# Side-chain recognition between a minibinder and adenylate kinase

The target was adenylate kinase from Eubacteriales: MEVKPLRIVLLGAPGSGKGTQAKLICDYLKIPHISTGDLFRAQIRDNTPLGIKANEYIQKGDLVPDELTISVVKESLKKEENKDGFLLDGFPRNLHQAKLLQLILAEDKQYIDKAYLINVSKDTVLERIAGRRFCSNCGASYHVSFNPSKLKDKCEACGGTLIHRNDDEEHIVLDRLTVYNKSIQPVLNYYKEIGILETIEGNANAFDIFDNIRSTLKAV

The starting binder was a three-helix design of 63 residues: SLSEAELLRLYREMFMRLRRALKEGRKEEAGAIFQAILRIFEPRGSKGVVDELLRFAIIYFQQ

Structure prediction before any mutation:
Amino acid sequence: MEVKPLRIVLLGAPGSGKGTQAKLICDYLKIPHISTGDLFRAQIRDNTPLGIKANEYIQKGDLVPDELTISVVKESLKKEENKDGFLLDGFPRNLHQAKLLQLILAEDKQYIDKAYLINVSKDTVLERIAGRRFCSNCGASYHVSFNPSKLKDKCEACGGTLIHRNDDEEHIVLDRLTVYNKSIQPVLNYYKEIGILETIEGNANAFDIFDNIRSTLKAV
Amino acid sequence: SLSEAELLRLYREMFMRLRRALKEGRKEEAGAIFQAILRIFEPRGSKGVVDELLRFAIIYFQQ
């Protein structure tokens, strides 16, 4: 008897708590977390052909073309560890990417089972980013209210200094929310049309959000 | 040599210069600042700083 693979796209605005849900979902389903940020960091660190190309664009201050992002994701999706399902985070970011994702998977007779949108209000986003901290040394995440470090301004894991993310300033995040909401709407319409979009109320604590997501999963 | 606090203040200053250069279309300057931050913090094992920088660059440089 074979367990059906689950292939999930996780969508959410900056500050929506998407990263927390990605960890909870992947731990629960025992599926890998595929983050485009992590994929690019690995490609760059390993000096792969794609990583070298990406670094050339970044070094020039140029936008990384969609084709490069798509190539990085396609390479990852072909890996053996991803054959039995995955959660994809940070991709797709536009309709072109969403349609290409379906085509890439169709080559292997695969498809995305669910696309989850973590839907949050502006006020919830602002509250979440105000208290958000990370360890400068190891990158561990904290929140002064919801997940404080027992060591106050120091990381429990490594003793490094906790700092506020430099891109978590309110006006920066509000601008990114506006851009995100415009660019993601065609993706949401597409996933709704093909019947895989699940909108999750994100104005709740992380465990209540996860319980809601878990209730929608068919393969448990 | 610089203290951790001095290094983190330097990081914030360089990050804000990077962001301003990108906003104002000064691409060559932005690339140089990005590489300078990596050169300073990567050898020190400041994974949190490097991860934030790479995440910012990937988001910003993807459109």

One side of the site comprised a target loop bearing Ser136 and Asn137 and a largely polar stretch from Thr161 to Arg176. The other included the target's Phe40 and the segment from Ile58 to Val64. Binder helices 1 and 3 supplied most of the contacts.

All structures and effects described here are unverified predictions, computed rather than measured. Each variant was made from, and compared with, the best design so far, called the reference.

## 1. Phenylalanine 15 to threonine, glutamine 62 to tyrosine

This variant was predicted to lose affinity. In the reference, binder Phe15 in helix 1 rested against target Asn166, and binder Gln62 in helix 3 hydrogen-bonded to target Thr69. The variant could not be placed reliably on the target, and neither mutation could be singled out.

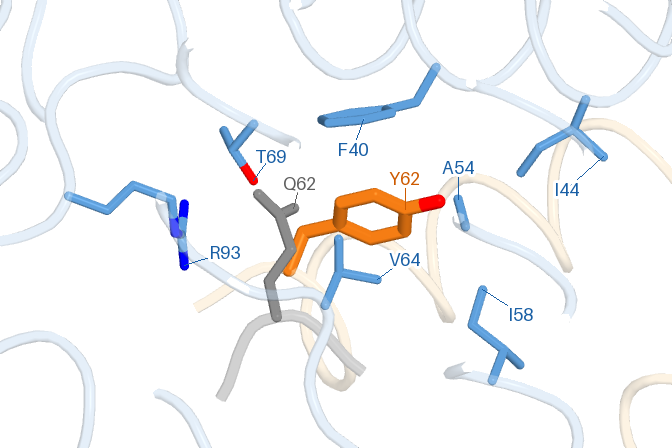
Glutamine 62 to tyrosine, with the old side chain gray, the new one orange, and target residues including Phe40, Thr69 and Arg93 blue. Throughout, dashed lines are the polar contacts of just the one model drawn; the description keeps to bonds found in a majority of the models.

## 2. Isoleucine 59 to aspartate, phenylalanine 61 to serine

With these helix 3 mutations, the modelled binder outperformed the reference. Binder Ile59 had only grazed target Arg93 and Arg176, whereas Asp59 formed salt bridges with both. Binder Ser61 gave up the phenyl ring's packing against target Ile58 and Gly61, but kept the backbone hydrogen bond to target Val64 and nestled against that residue.

Pairing a carboxylate with two arginines was a plausible source of the gain, although neither mutation was tested alone. Both were carried forward.

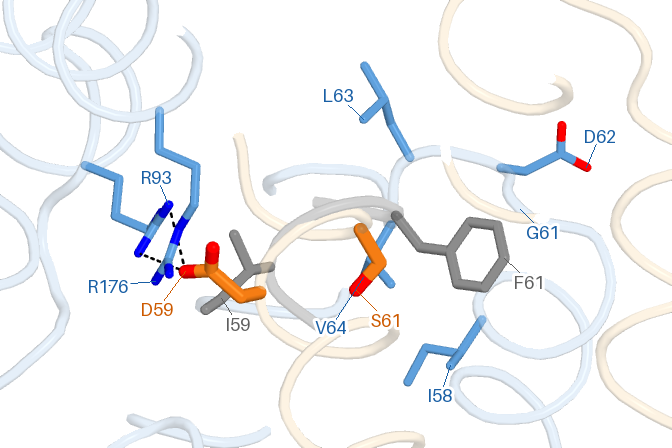
Isoleucine 59 to aspartate and phenylalanine 61 to serine, with target Val64, Arg93 and Arg176.

## 3. Glycine 48 to tyrosine, arginine 55 to alanine

The computed effect of this pair on binding was strongly detrimental. In helix 3, binder Gly48 had made backbone hydrogen bonds to target Ser136 and Asn137, while binder Arg55 had paired with target Asp167 despite lying near target Arg165. Crowding at the loop or loss of the salt bridge could have contributed, but no dependable structure emerged to distinguish them.

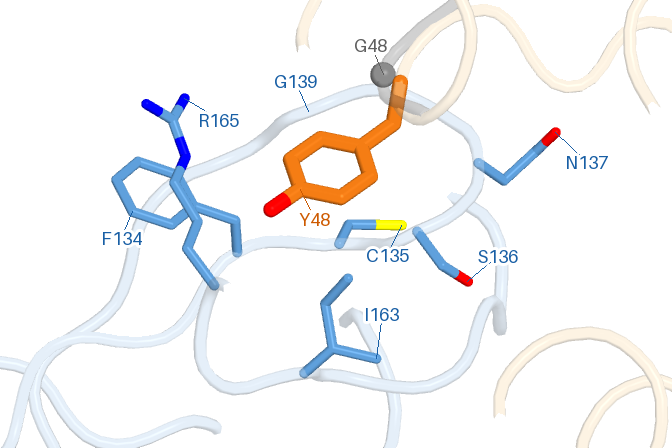
Glycine 48 to tyrosine, with target Ser136, Asn137 and Ile163.

## 4. Glutamate 52 to glutamine

This mutation was likely neutral for binding and was not retained. Binder Gln52, in helix 3, kept the packing against target Phe134 and Arg165, and hydrogen-bonded to Arg165 instead of target Asn166. Glutamine preserves the reach of glutamate, so shape and hydrogen bonding appeared to matter more here than charge.

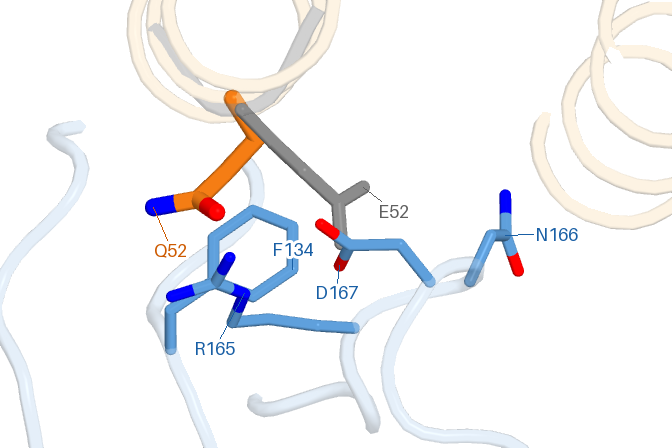
Glutamate 52 to glutamine, with target Phe134, Arg165 and Asn166.

## 5. Tyrosine 11 to leucine, aspartate 59 to asparagine

The variant was expected to lose affinity. Binder position 11, in helix 1, made only marginal contact with either side chain. Binder Asn59 merely brushed target Arg93 and Arg176, losing both salt bridges. This fitted a need for negative charge, but helix 1 also lost contacts with target Ser136 and Glu169, so the cause remained ambiguous.

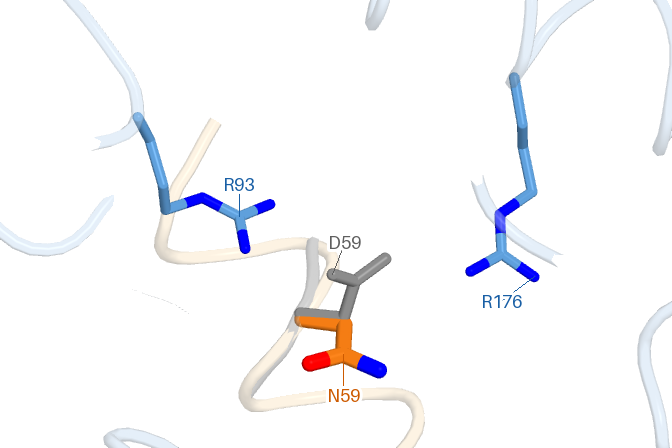
Aspartate 59 to asparagine, with target Arg93 and Arg176.

## 6. Leucine 8 to lysine

With this mutation, the modelled binder fell far short of the reference. Binder Leu8, in helix 1, had lain against target Ser136, Thr161 and Ile163, and the variant had no reliable bound arrangement. Lysine probably suited this patch poorly because a charged group is costly to shield from water without an acidic partner.

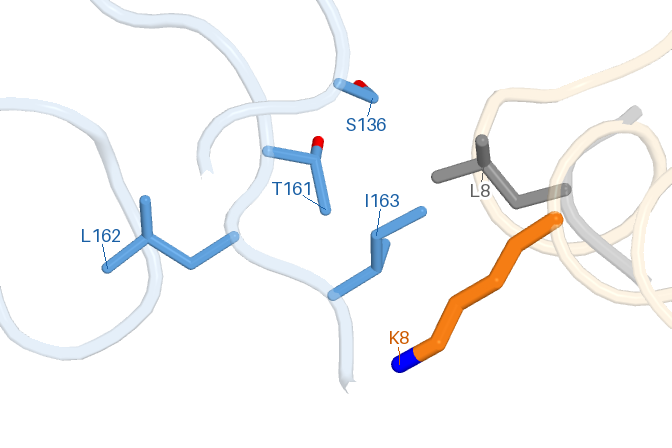
Leucine 8 to lysine, with target Ser136, Thr161 and Ile163.

## 7. Serine 46 to glutamine, glycine 48 to tyrosine

The predicted effect of these mutations was detrimental. Binder loop residue 46 lost its faint contact with the target. Binder Tyr48 pressed against target Ser136 and Ile163, but the backbone hydrogen bonds of binder residues 47 and 48 disappeared, as did part of the packing of binder Leu8. The ring seemed to hold the two backbones apart.

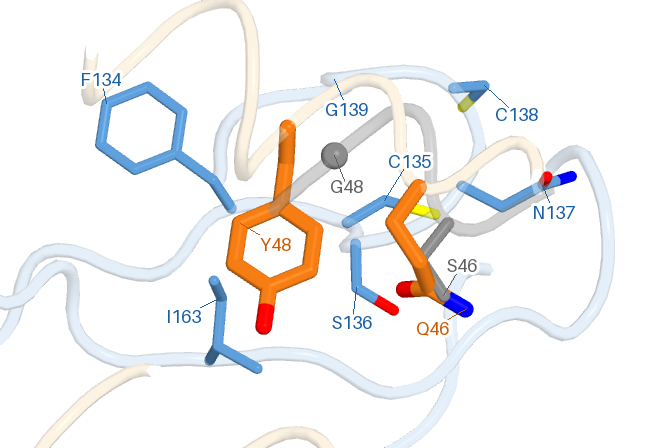
Serine 46 to glutamine and glycine 48 to tyrosine, with target Ser136, Asn137 and Ile163.

## 8. Serine 46 to aspartate

This mutation was likely detrimental to binding. Serine and aspartate alike only skimmed target Ser136 and Asn137 from the binder loop, so the contacts did not explain the result.

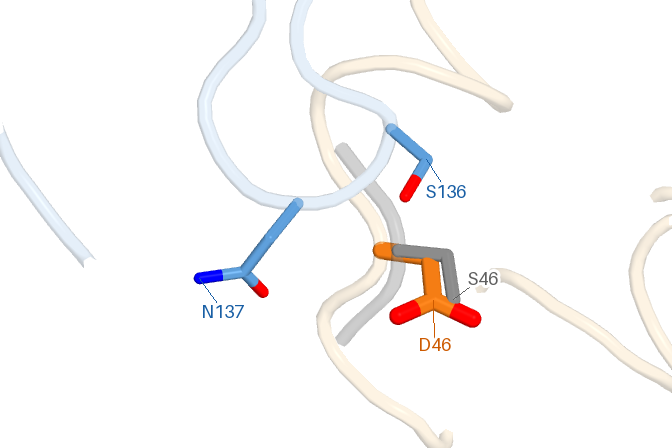
Serine 46 to aspartate, with target Ser136 and Asn137.

## 9. Phenylalanine 34 to methionine, glycine 48 to tryptophan

This variant was predicted to bind more weakly. Binder Met34, in helix 2, preserved the contact with target Gln59. Binder Trp48 exchanged backbone hydrogen bonds for packing against target Ser136 and Ile163, while binder Leu8 lost its hold on both residues and on target Thr161. The indole may have displaced the leucine, although a contribution from Met34 could not be excluded.

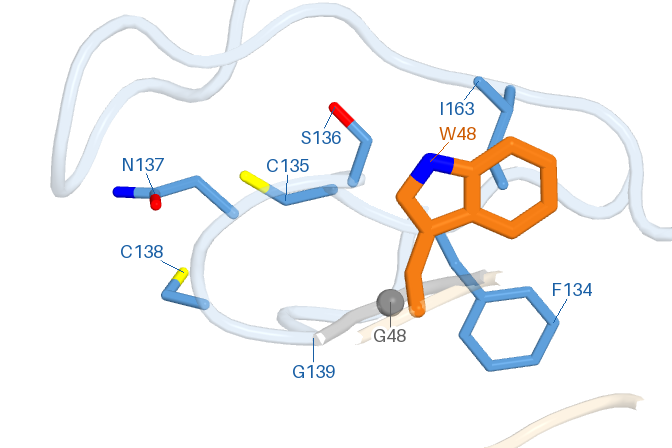
Glycine 48 to tryptophan, with target Ser136, Asn137 and Ile163.

## 10. Alanine 57 to phenylalanine

With this mutation, the modelled binder performed like the reference, which was kept. Binder Ala57, in helix 3, had scarcely reached target Ile58, whereas the ring packed against it and target Gly61. Elsewhere, contacts were both gained and lost, including the loss of a hydrogen bond from binder Gln35 to target Gln59. These changes may have cancelled out.

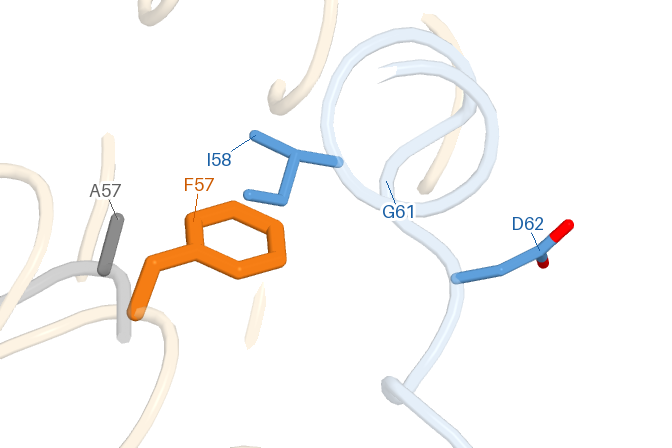
Alanine 57 to phenylalanine, with target Ile58, Gly61 and Asp62.

## 11. Glycine 48 to histidine

The computed effect of this mutation was severely detrimental. Binder His48 touched target Ser136 and Ile163 and hydrogen-bonded to the Ser136 backbone. However, binder residues 47 and 48 lost their backbone pairing with the target loop, and binder Glu4 and Leu8 lost contact with target Thr161.

This variant isolated position 48 and suggested that glycine, lacking a side chain, allowed a close approach that none of the three rings preserved.

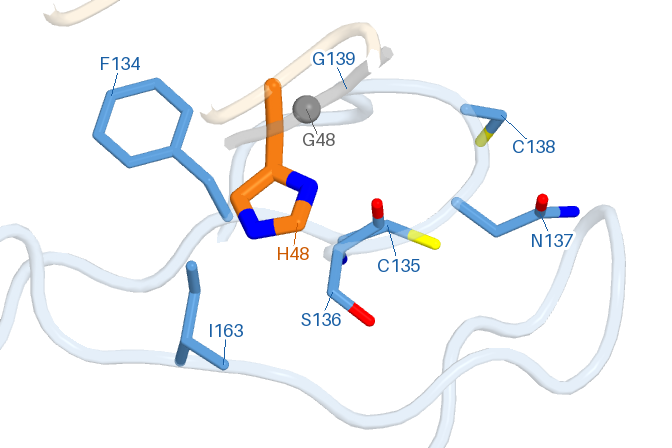
Glycine 48 to histidine, with target Ser136, Asn137 and Ile163.

## 12. Tyrosine 11 to lysine, lysine 47 to leucine

Together, these mutations were likely very harmful to binding. Binder Tyr11 had hardly touched target Asn166, and binder Lys47, at the start of helix 3, had bonded to target Asn137 through its backbone, which leucine could in principle also do. No trustworthy complex emerged, and the earlier contacts did not account for so large a loss.

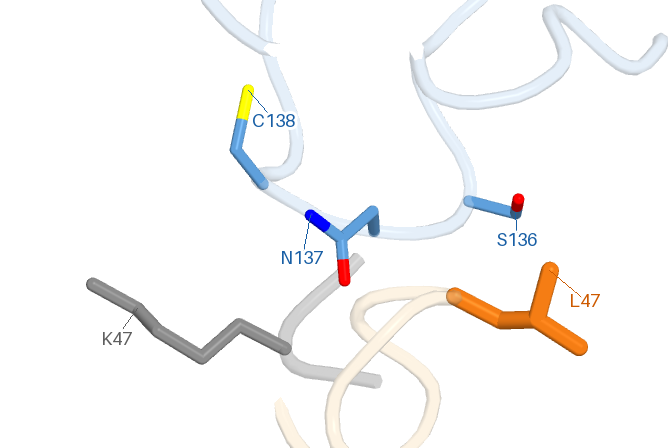
Lysine 47 to leucine, laid onto the reference pose, with target Ser136, Asn137 and Cys138.

## 13. Valine 49 to leucine

The variant was expected to keep about the affinity of the reference and was not adopted. Binder Leu49, in helix 3, retained the packing and backbone bond with target Ser136 and also reached target Phe134, while binder Leu8 lost contact with Ser136. The longer side chain apparently traded one contact for another.

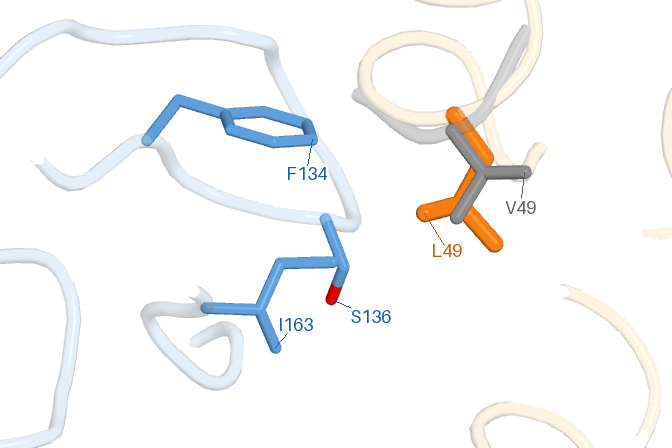
Valine 49 to leucine, with target Phe134, Ser136 and Ile163.

## 14. Glutamine 35 to tyrosine, glutamate 52 to aspartate

With this pair, the modelled binder greatly underperformed the reference. Binder Gln35, in helix 2, had hydrogen-bonded to target Gln59, and binder Glu52 had reached across target Phe134 and Arg165 to Asn166. Aspartate may have been too short or tyrosine too bulky, but the variant's placement was too uncertain to tell.

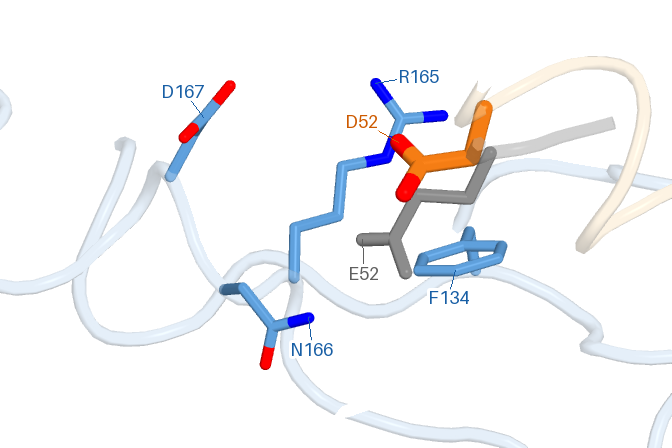
Glutamate 52 to aspartate, with target Phe134, Arg165 and Asn166.

## 15. Serine 61 to lysine, glutamine 62 to asparagine

The predicted effect of these helix 3 mutations was unfavorable. Binder Lys61 gained a salt bridge with target Asp66 and packing against target Leu63, but the shorter binder Asn62 kept target Arg93 and lost target Phe40. Binder Phe34 and Gln35 also disengaged from target Gln59. The new contacts seemingly failed to repay these losses.

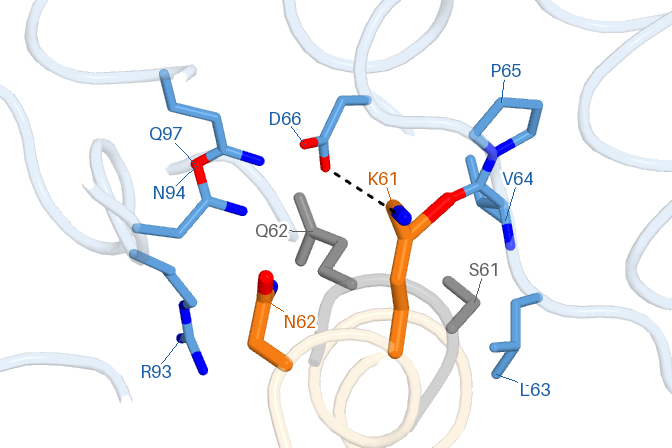
Serine 61 to lysine and glutamine 62 to asparagine, with target Val64, Asp66 and Arg93.

## 16. Arginine 19 to tyrosine

This mutation was likely beneficial for binding and was carried forward. Binder Tyr19, in helix 1, stayed against target Ile172 and replaced a salt bridge to target Asp175 with a hydrogen bond. A rigid ring tipped with a hydroxyl may have suited these adjacent nonpolar and acidic residues better than flexible arginine. More distant contacts shifted too: binder Glu52 gained a salt bridge with target Arg165, and binder Asp59 lost one with target Arg93.

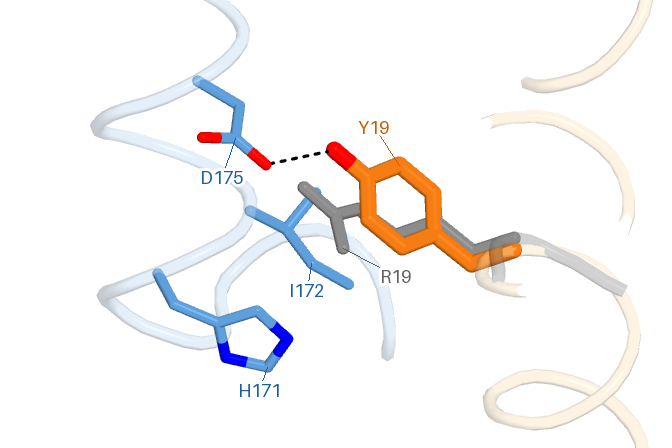
Arginine 19 to tyrosine, with target His171, Ile172 and Asp175.

## 17. Arginine 12 to histidine, phenylalanine 15 to isoleucine

This helix 1 variant was predicted to lose much affinity. Binder His12 hydrogen-bonded to target Asn166 and Glu169 but lacked arginine's salt bridge to the latter. Binder Ile15 still met Asn166 but no longer reached target Asp167, which now lay near the like-charged binder Asp59. Poorer charge pairing and reduced packing may both have contributed.

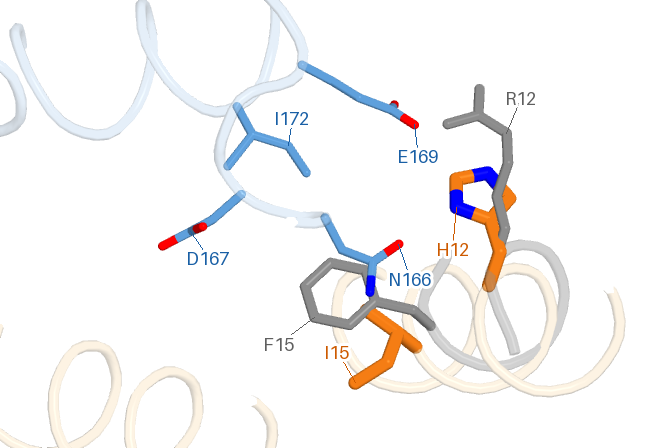
Arginine 12 to histidine and phenylalanine 15 to isoleucine, with target Asn166, Asp167 and Glu169.

## 18. Leucine 18 to tyrosine

With this mutation, the modelled binder outperformed the reference and replaced it. Neither side chain at this helix 1 position made a persistent target contact, so the interface offered no direct explanation. An effect on the binder's own helix packing was one possibility.

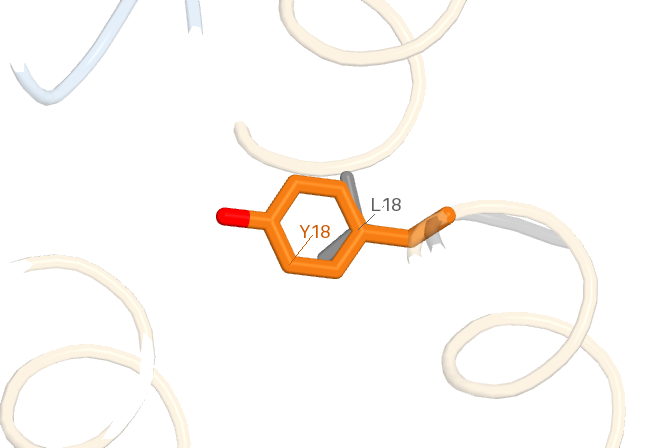
Leucine 18 to tyrosine, with no target residue near enough to be drawn.

## What the target favored

The best design carried Tyr18, Tyr19, Asp59 and Ser61, and was predicted to bind far better than the start, with a confidently modelled interface.

Its sequence was: SLSEAELLRLYREMFMRYYRALKEGRKEEAGAIFQAILRIFEPRGSKGVVDELLRFAIDYSQQ

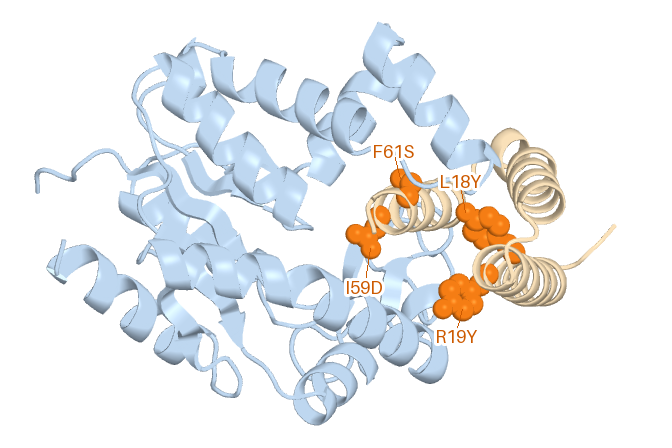
The whole final complex, with the target pale blue, the binder pale orange and the side chains that differ from the start as orange spheres.

Along binder helix 1, the predictions favored nonpolar Leu8 against target Thr161 and Ile163, and Tyr19 beside target Ile172 and Asp175, with Tyr18 helping away from the interface. Cationic Arg12 and aromatic Phe15 of the binder were best retained, facing the target stretch from Asn166 to Glu169.

Along binder helix 3, they favored close backbone pairing of residues 47 to 49 with target Ser136 and Asn137, with glycine at 48. Position 52 accepted either glutamate or glutamine. The preferred end of the helix combined an acidic Asp59, which bridged target Arg93 and Arg176 in the final complex, with a small Ser61 and a Gln62 long enough to reach target Phe40.

The predictions argued against a ring at binder position 48, lysine at 8 and aspartate at 46. Extra nonpolar bulk at 49 or 57 was tolerated but brought no computed advantage.